# Changes to a nanobody designed against a Pseudomonas DUF7673 protein

The target was a DUF7673 domain-containing protein from Pseudomonas.

Target sequence: MDMATRSALEHLLALAERDTTQSSKVANFLLAWWNAPENGGFDFADLYGLNQQTASCCGVVFSWIAQNGATPEAIGYAPRFRALALKWHGIK

Starting nanobody, numbered sequentially along the chain: EVQLVESGGGLVQAGDSLRLSCTASGRRTSFFLVAWFRQAPGKEREFVSVIARSVGKTDYADSVRGRFSISADSAKNTVYLQMNSLKPEDTAVYYCAVARRASSRLGYDEERYDHWGQGTQVTVSS

Predicted starting complex, target first:
């Protein structure tokens, strides 16, 4: 993964790890990439609720996924994505 | 649109077991959470159990913990509720519900869920 795409991904992860209204939408984006059948999909209308920088980061990562067909595990992000899933399932 | 069909309800005696099934079909069958709720006559609907399949996490209401078990068969798009040691107090209409999105709402809250089945009746006689 190139440096520009990794920077976009890190921005998205940092936001998804917070508790803002944008955080849950970005979490949906990332977790749908990881495992949509068991994490749900991403609704493109949610892009309207993101600031322009964050929406642009989604676009950068999406383009990379489309070109490479790789999962977060393939690029060494499995532990961080699992922690993100645990945060957002809402089961204590 | 997704359709949820509950089955496996019925009339049983106290101490018996039942297994409920919730099968999802139609469009958008990708779910973040699947839960069971129940509503007894004259009472508000209450949380029973929840599963997050991607992380293998489950939880239960205190009134059913140790007696009920939730599980999933992803290949069949089906979630099960095994109900053991049934009591008359378990008499209710049981609903399955699904959440398709991450949210700050906890999985115990009815408002977390965006689609609901029509329910299946469980009656436990003493």
């Amino acid at each position: 993964m190139d440096m520009a795409t990794r920077s976009a991904l890190e921005h998205l992860l940092a936001l998804a790890e917070r508790d803002t209204t944008q955080s849950s939408k970005v979490a949906n984006f990332l977790l749908a990439w990881w495992n949509a059948p068991e994490n749900g999909g991403f609704d493109f209308a949610d892009l309207y609720g993101l600031n322009q920088q964050t929406a642009s980061c989604c676009g950068v990562v999406f383009s990379w996924i489309a070109q490479n067909g790789a999962t977060p595990e393939a690029i060494g992000y499995a532990p961080r994505f699992r922690a993100l899933a645990l945060k957002w399932h809402g089961i204590k | 649109e997704v359709q949820l069909v509950e089955s496996g309800g019925g009339l049983v005696q106290a101490g018996d077991s039942l297994r409920l099934s919730c099968t999802a079909s139609g469009r958008r069958t990708s779910f973040f959470l699947v839960a069971w709720f129940r509503q007894a006559p004259g009472k508000e609907r209450e949380f029973v159990s929840v599963i997050a399949r991607s992380v293998g996490k489950t939880d239960y209401a205190d009134s059913v913990r140790g007696r009920f078990s939730i599980s999933a068969d992803s290949a069949k798009n089906t979630v099960y509720l095994q109900m053991n040691s049934l009591k008359p107090e378990d008499t209710a209409v049981y609903y399955c519900a699904v959440a398709r999105r991450a949210s700050s709402r906890l999985g115990y809250d009815e408002e977390r869920y965006d689609h609901w089945g029509q329910g299946t009746q469980v009656t436990v006689s003493s």

All structures and binding effects described here were predicted by computation, not measured.

Trial 1. The binder received threonine in place of Val50 (CDR2), which lay against target Ile91, and glycine in place of Ser104 (CDR3), which grazed target Trp88. Its complex with the target was predicted to form less readily. Both new residues kept the same neighbours, so the contacts did not explain the loss, although threonine is a more polar partner for isoleucine.

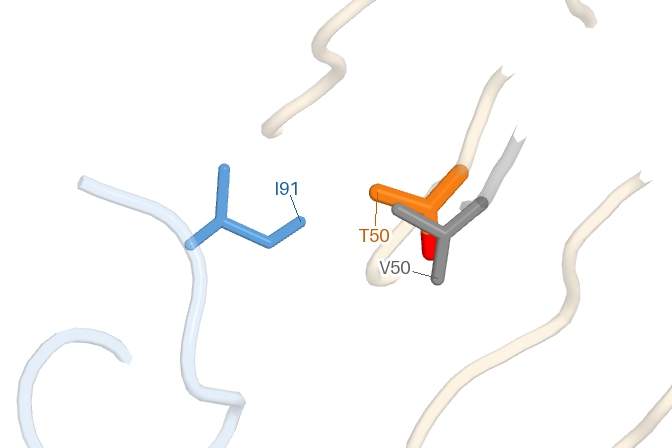
Threonine in place of Val50 beside target Ile91, with the old side chain gray, the new one orange and target residues blue. Dashes in these pictures mark polar contacts in a single prediction; a bond that most other predictions lack is treated as absent in the text.

Trial 2. Tyrosines went in place of Val55 (CDR2) and Leu106 (CDR3). Val55 had touched target Ala85, Leu86 and His89 and hydrogen-bonded through its backbone to Arg82; Leu106 had rested on target Gly90 and Lys92. Predicted affinity went down. Contact with Arg82, His89 and Lys92 disappeared, as did hydrogen bonds from binder Arg53, Ser54 and Ser74 to the target's Pro37–Asn39 stretch. The bulky rings may have displaced CDR2.

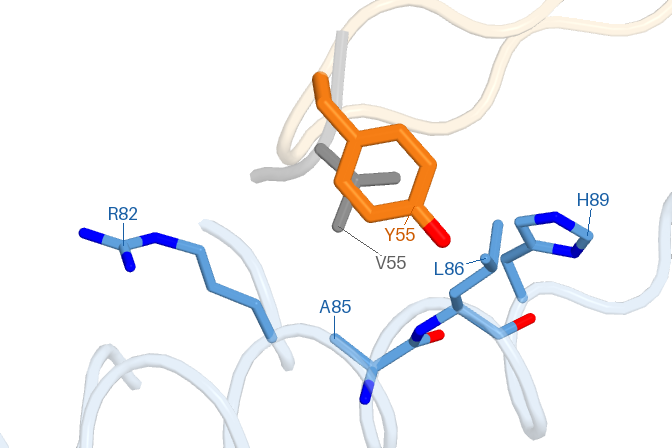
Tyrosine in place of Val55, with target Arg82, Ala85, Leu86 and His89.

Trial 3. CDR3 took arginine in place of Ser104, at the edge of target Trp88, and alanine in place of Gly107, which shared a backbone hydrogen bond with target Gly90. The variant was flagged as probably binding more tightly, and became the working design. Arg104 reached target Thr20 and Trp88 and hydrogen-bonded to Thr21. Ala107 kept the backbone bond and added contact with target Ile91. Either the longer reach or the extra methyl group could have helped.

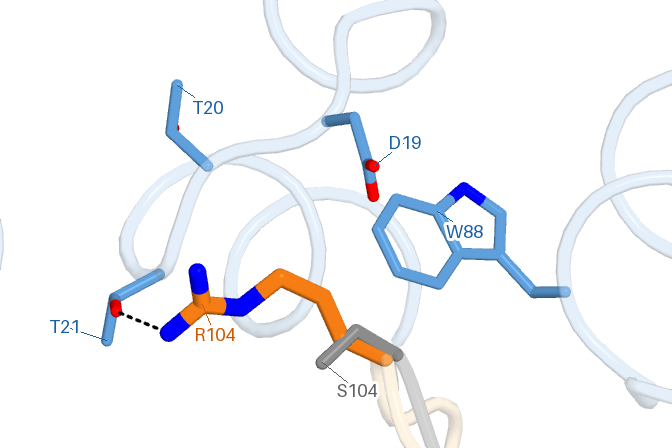
Arginine in place of Ser104, with target Asp19, Thr20, Thr21 and Trp88.

Trial 4. Methionine went in place of Leu106, beside target Gly90 and Lys92, and phenylalanine in place of Tyr108 (CDR3), which hydrogen-bonded to that lysine's backbone. The complex was expected to form less readily than with the working design. Met106 touched only Gly90, and Phe108, lacking a hydroxyl, made no lasting contact. The hold on the target's C-terminus had apparently loosened.

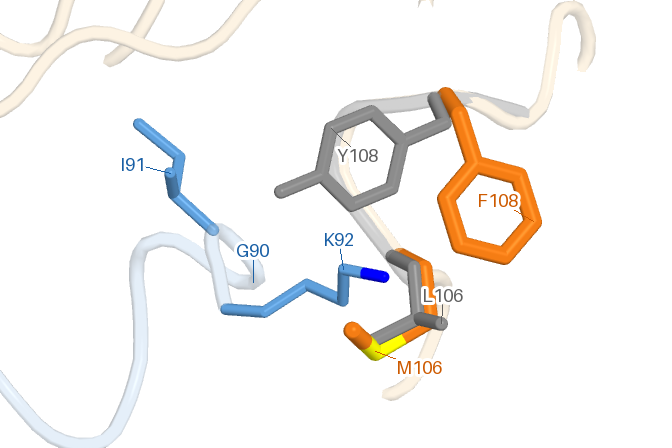
Methionine in place of Leu106 and phenylalanine in place of Tyr108, with target Gly90, Ile91 and Lys92.

Trial 5. The changes were threonine in place of Asp59 (CDR2), which touched target Ile91, and phenylalanine in place of Arg104, which met target Thr20, Thr21 and Trp88. Predicted affinity fell sharply. Thr59 still touched Ile91, while Phe104 lay against target Asp19, Thr20 and Trp88 without the hydrogen bond to Thr21. An uncharged ring probably suited this polar, acidic patch poorly, though the change at 59 may have contributed.

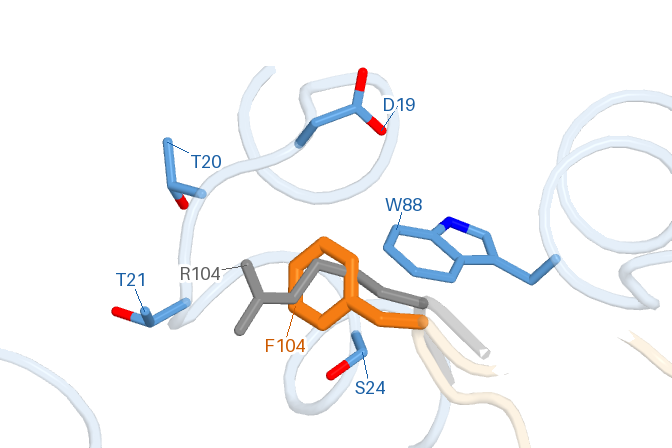
Phenylalanine in place of Arg104, with target Asp19, Thr20, Thr21 and Trp88.

Trial 6. Tyrosine went in place of Phe32 (CDR1), which sat among target Leu31, Asn39, Ala85, Trp88 and His89, and serine in place of Tyr108, the partner of the target's Lys92 backbone. This pair was flagged as probably looser than the working design. Tyr32 hydrogen-bonded to the backbone of Ala85 and His89 but left Leu31, and Ser108 had no stable partner. The new bonds seemingly did not repay the lost contacts.

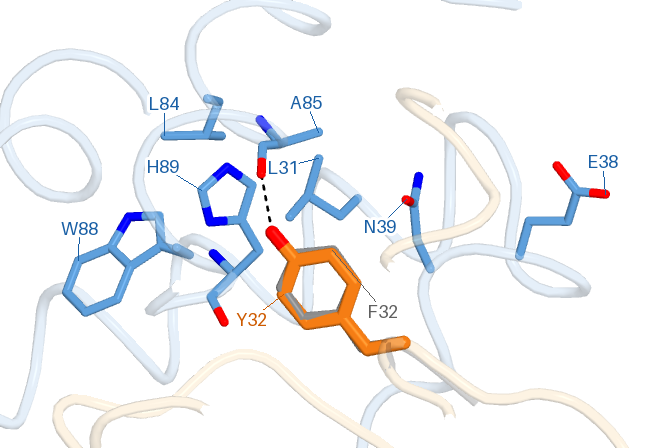
Tyrosine in place of Phe32, with target Leu31, Asn39, Ala85, Trp88 and His89.

Trial 7. The binder took threonine in place of Ser54 (CDR2), which touched target Glu38 and hydrogen-bonded to Asn39, and phenylalanine in place of Leu106, next to target Gly90 and Lys92. The model had the complex forming less readily. Thr54 kept the Asn39 bond, bonded to the Glu38 backbone and reached target Trp34; Phe106 retained only Lys92. With small gains and losses elsewhere too, the contacts offered no clear cause.

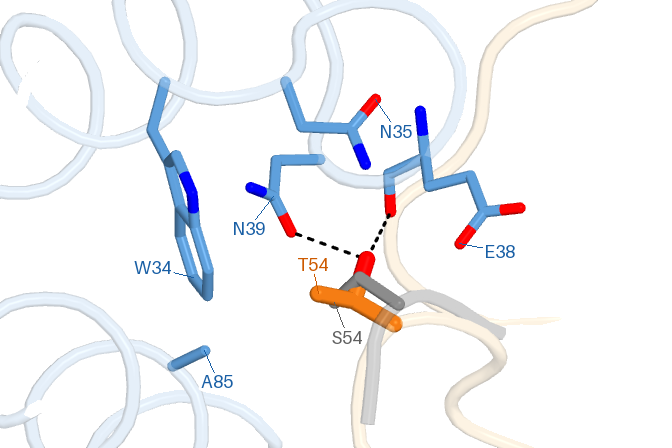
Threonine in place of Ser54, with target Trp34, Glu38 and Asn39.

Trial 8. Glycine went in place of Ser30 (CDR1) and glutamine in place of Arg53 (CDR2). The serine had hydrogen-bonded to the backbone of target Ala36 and touched Pro37 and Gly40; the arginine had bonded to the Pro37 backbone and lain along Glu38. Computed affinity declined. Both replacements merely brushed the target, and binder Ser74 lost its bond to Glu38. The shorter residues probably could not reach the exposed backbone there.

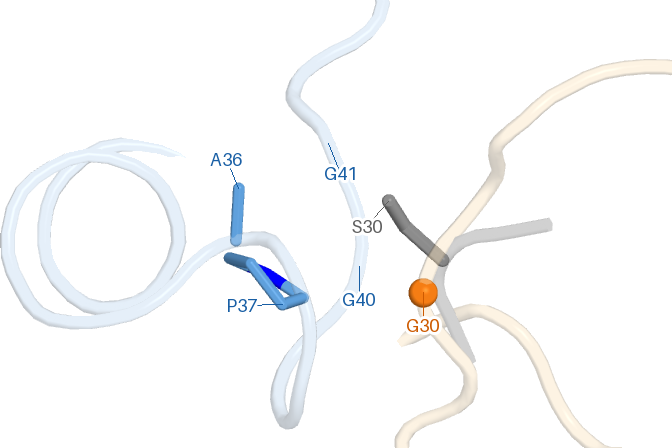
Glycine in place of Ser30, with target Ala36, Pro37 and Gly40.

Trial 9. Tryptophan went in place of Asp59, beside target Ile91, and glutamine in place of Arg104, beside target Thr20, Thr21 and Trp88. The prediction flagged much looser binding. Trp59 touched Ile91 and Lys92, possibly crowding binder Tyr108, which lost its bond to Lys92. Gln104 bonded to the backbone of target Asp19 but carried no charge. As in trial 5, Asp59 and Arg104 were removed together, so their roles could not be separated.

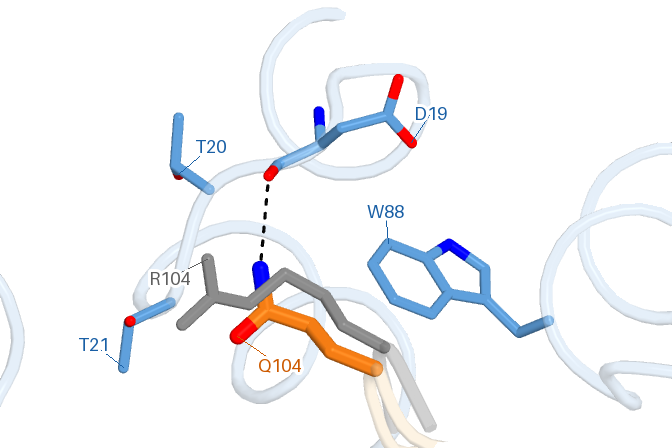
Glutamine in place of Arg104, with target Asp19, Thr20, Thr21 and Trp88.

Trial 10. Histidines went in place of Leu33 (CDR1), which rested on target His89, and Arg100 (CDR3), which skimmed target Asn39, Gly40 and Gly41. The complex was predicted to form far less readily. The variant could not be placed reliably on the target, so no contacts could be read. Either ring might have disturbed the shape of the binding loops.

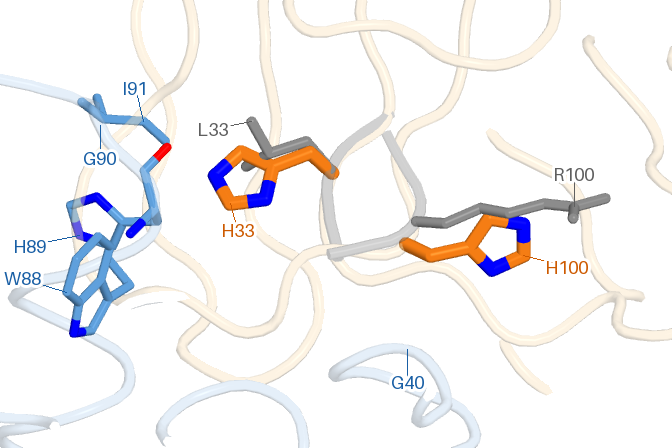
Histidines in place of Leu33 and Arg100, laid onto the earlier design's pose, with target Gly40, Trp88 and His89.

Trial 11. The changes were arginine in place of Phe32, amid target Leu31, Asn39, Ala85, Trp88 and His89, and asparagine in place of Arg112 (CDR3), which hydrogen-bonded to the backbone of the last two. Expected affinity dropped. Arg32 bonded to those same backbones but gave up Leu31 and Ala85, and Asn112 made no persistent contact. Asparagine was presumably too short, and arginine a poor substitute for a nonpolar ring.

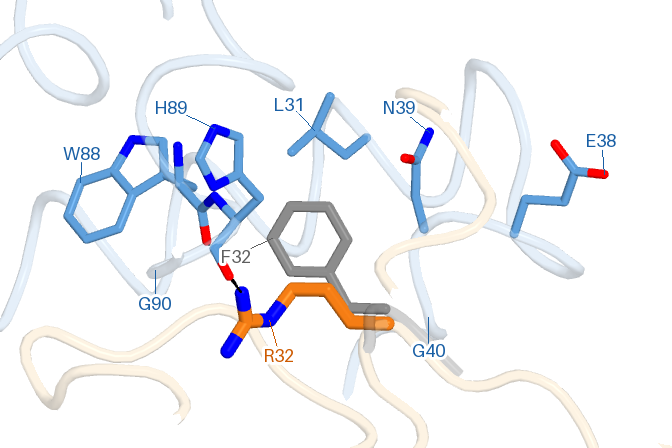
Arginine in place of Phe32, with target Leu31, Asn39, Trp88 and His89.

Trial 12. CDR3 received methionine in place of Ala102, which touched target Trp88 and bonded through its backbone to Asn28, and glycine in place of Arg105, which scarcely met target Gly90. The variant was flagged as a probably tighter binder and became the working design. Met102 kept the bond and spread across target Ala27, Asn28, Leu31, Asn39 and Trp88, while Gly105 stayed peripheral. The flexible, nonpolar methionine plausibly filled space that alanine had left empty, though it was not tested alone.

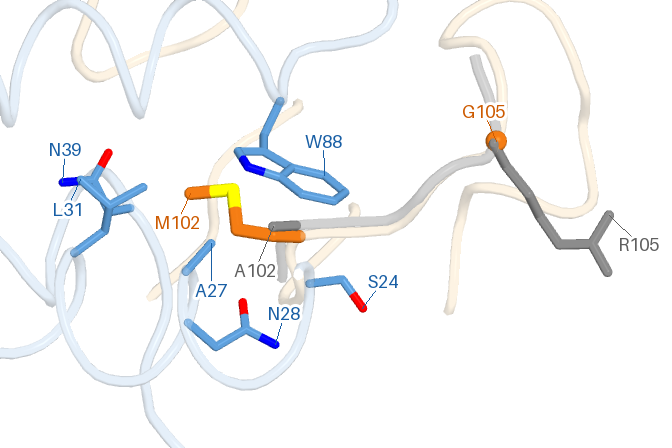
Methionine in place of Ala102 and glycine in place of Arg105, with target Ala27, Asn28, Leu31, Asn39 and Trp88.

Trial 13. Lysine went in place of Phe32, by then against target Asn39, Trp88 and His89, and arginine in place of Thr58 (CDR2), on the fringe of target Ile91. The complex was expected to form much less readily. Lys32 kept only Asn39, binder Ser30 and Phe31 lost hold of target Pro37, and Arg58 gained nothing. Together with trials 6 and 11, this suggested that position 32 preferred a wholly nonpolar ring.

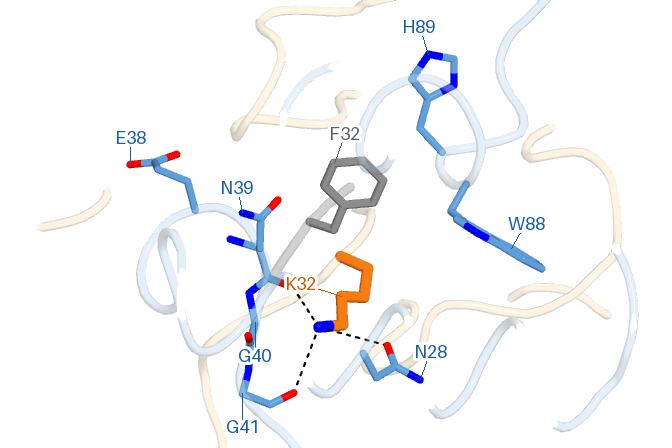
Lysine in place of Phe32, with target Asn39, Trp88 and His89.

Trial 14. The binder took asparagine in place of Thr29 (CDR1), which lightly touched target Pro37, and leucine in place of Ala52 (CDR2), which sat against target His89. Predicted affinity fell steeply. No dependable binding arrangement emerged. Leucine may have been too large for the space beside His89, but that remained conjecture.

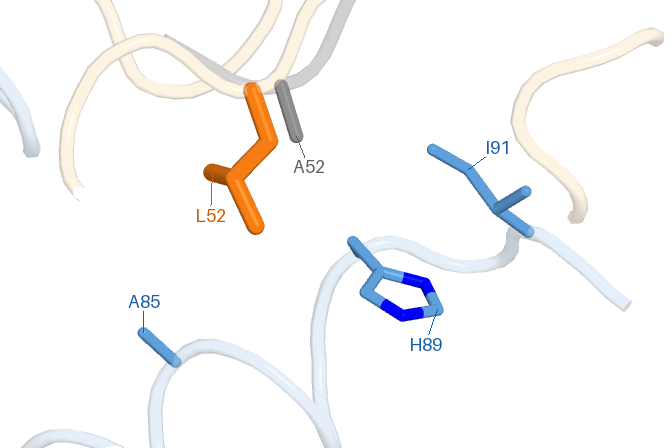
Leucine in place of Ala52, with target Ala85, His89 and Ile91.

Trial 15. Tryptophan went in place of Val55, on target Ala85 and Leu86, and histidine in place of Arg101 (CDR3), which formed salt bridges with target Asp43 and Asp46. Binding was flagged as probably far looser. Trp55 reached no more residues than valine had, and binder Ser74 lost its bond to target Glu38, as with tyrosine at 55. The shorter, mostly neutral His101 made no salt bridge, a likely source of the loss.

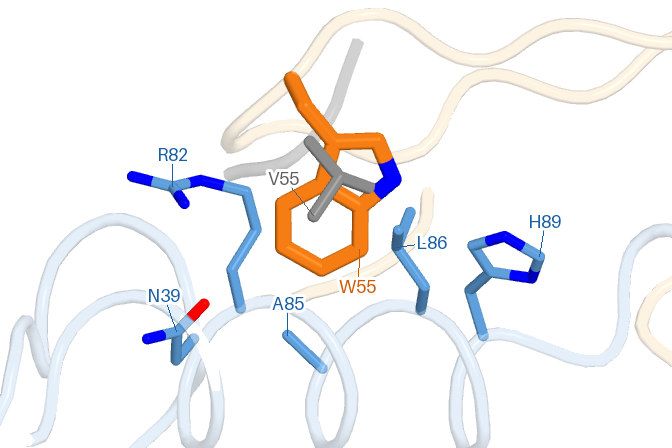
Tryptophan in place of Val55, with target Arg82, Ala85, Leu86 and His89.

Trial 16. Leucine went in place of Ser30, beside target Pro37 and Gly40, and isoleucine in place of Leu106, against target Lys92. The modelled complex formed less readily. Leu30 added contact with target Ala36, but Ile106 left Lys92 and only grazed Gly90. Leucine's particular shape may have mattered at 106, and leucine at 30, like glycine, offered no hydroxyl to the target's backbone.

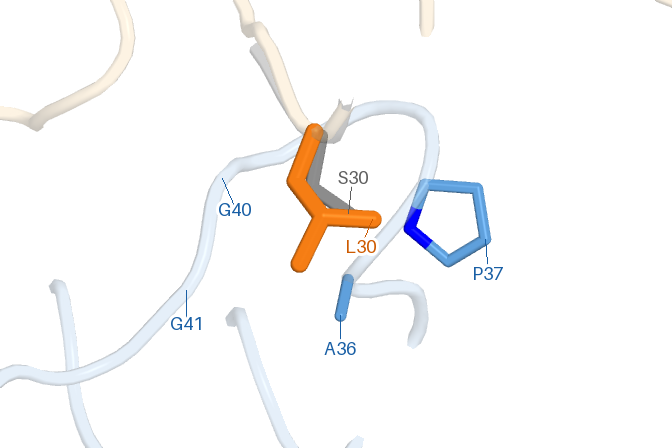
Leucine in place of Ser30, with target Ala36, Pro37 and Gly40.

Trial 17. The changes were leucine in place of Val34 (CDR1), which had no regular target contact, and isoleucine in place of Lys57 (CDR2), which lay on target His89 and Ile91. Predicted affinity went up, and both were kept. Ile57 held those contacts and added target Leu86, probably matching this hydrophobic surface better than a charged lysine. Leu34 stayed off the interface, although an indirect effect was possible.

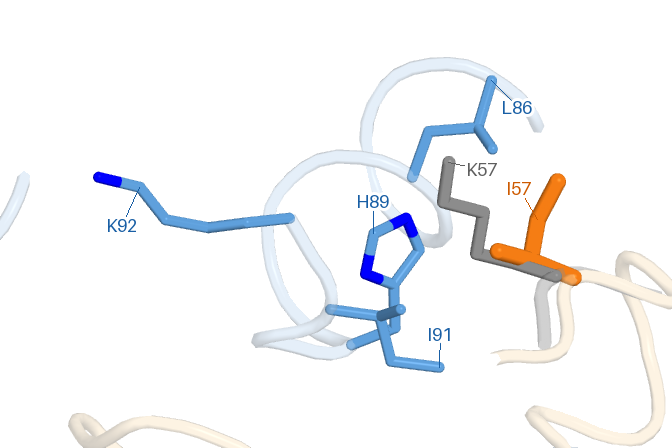
Isoleucine in place of Lys57, with target Leu86, His89 and Ile91.

This last variant was the best overall and was predicted to bind far better than the starting nanobody, with a confidently modelled interface. It carried Leu34, Ile57, Met102, Arg104, Gly105 and Ala107.

Final sequence: EVQLVESGGGLVQAGDSLRLSCTASGRRTSFFLLAWFRQAPGKEREFVSVIARSVGITDYADSVRGRFSISADSAKNTVYLQMNSLKPEDTAVYYCAVARRMSRGLAYDEERYDHWGQGTQVTVSS

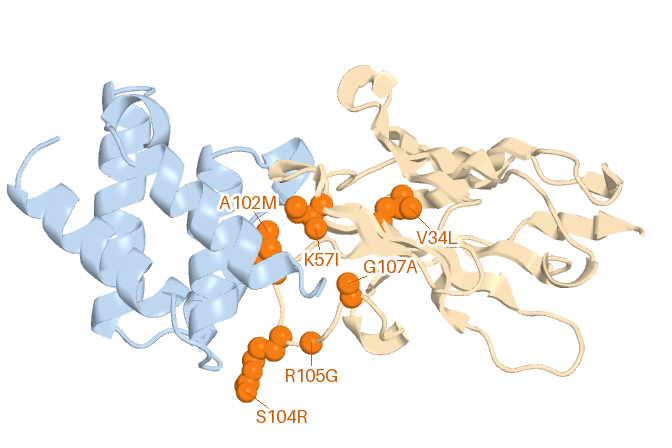
The final complex, with the target pale blue, the binder pale orange and the side chains that differ from the start as orange spheres.

Because changes came in pairs, preferences at single positions remained inferences. At the centre, the predictions favored nonpolar binder side chains of fitting size: Phe32, Leu33 and a small Ala52 against target His89, Met102 between target Leu31 and Trp88, and Val55, Ile57 and Ala107 along target Ala85, Leu86 and Ile91.

Around that centre they favored long, positive side chains facing target aspartates, with Arg101 at Asp43 and Arg104 at Asp19, both salt-bridged in the final model. They also favored hydrogen bonding from binder Ser30, Arg53 and Ser54 to the target's Ala36–Asn39 stretch, and from Arg112 and Tyr108 to the backbone of target Trp88, His89 and Lys92. Leucine at 106, beside target Lys92, was never bettered.

The predictions disfavored variants with polar or charged groups at binder position 32, added bulk at 52 or 55, histidines at 33 and 100, loss of the arginines at 101 or 112, loss of Asp59 and Arg104 together, or loss of the Tyr108 hydroxyl.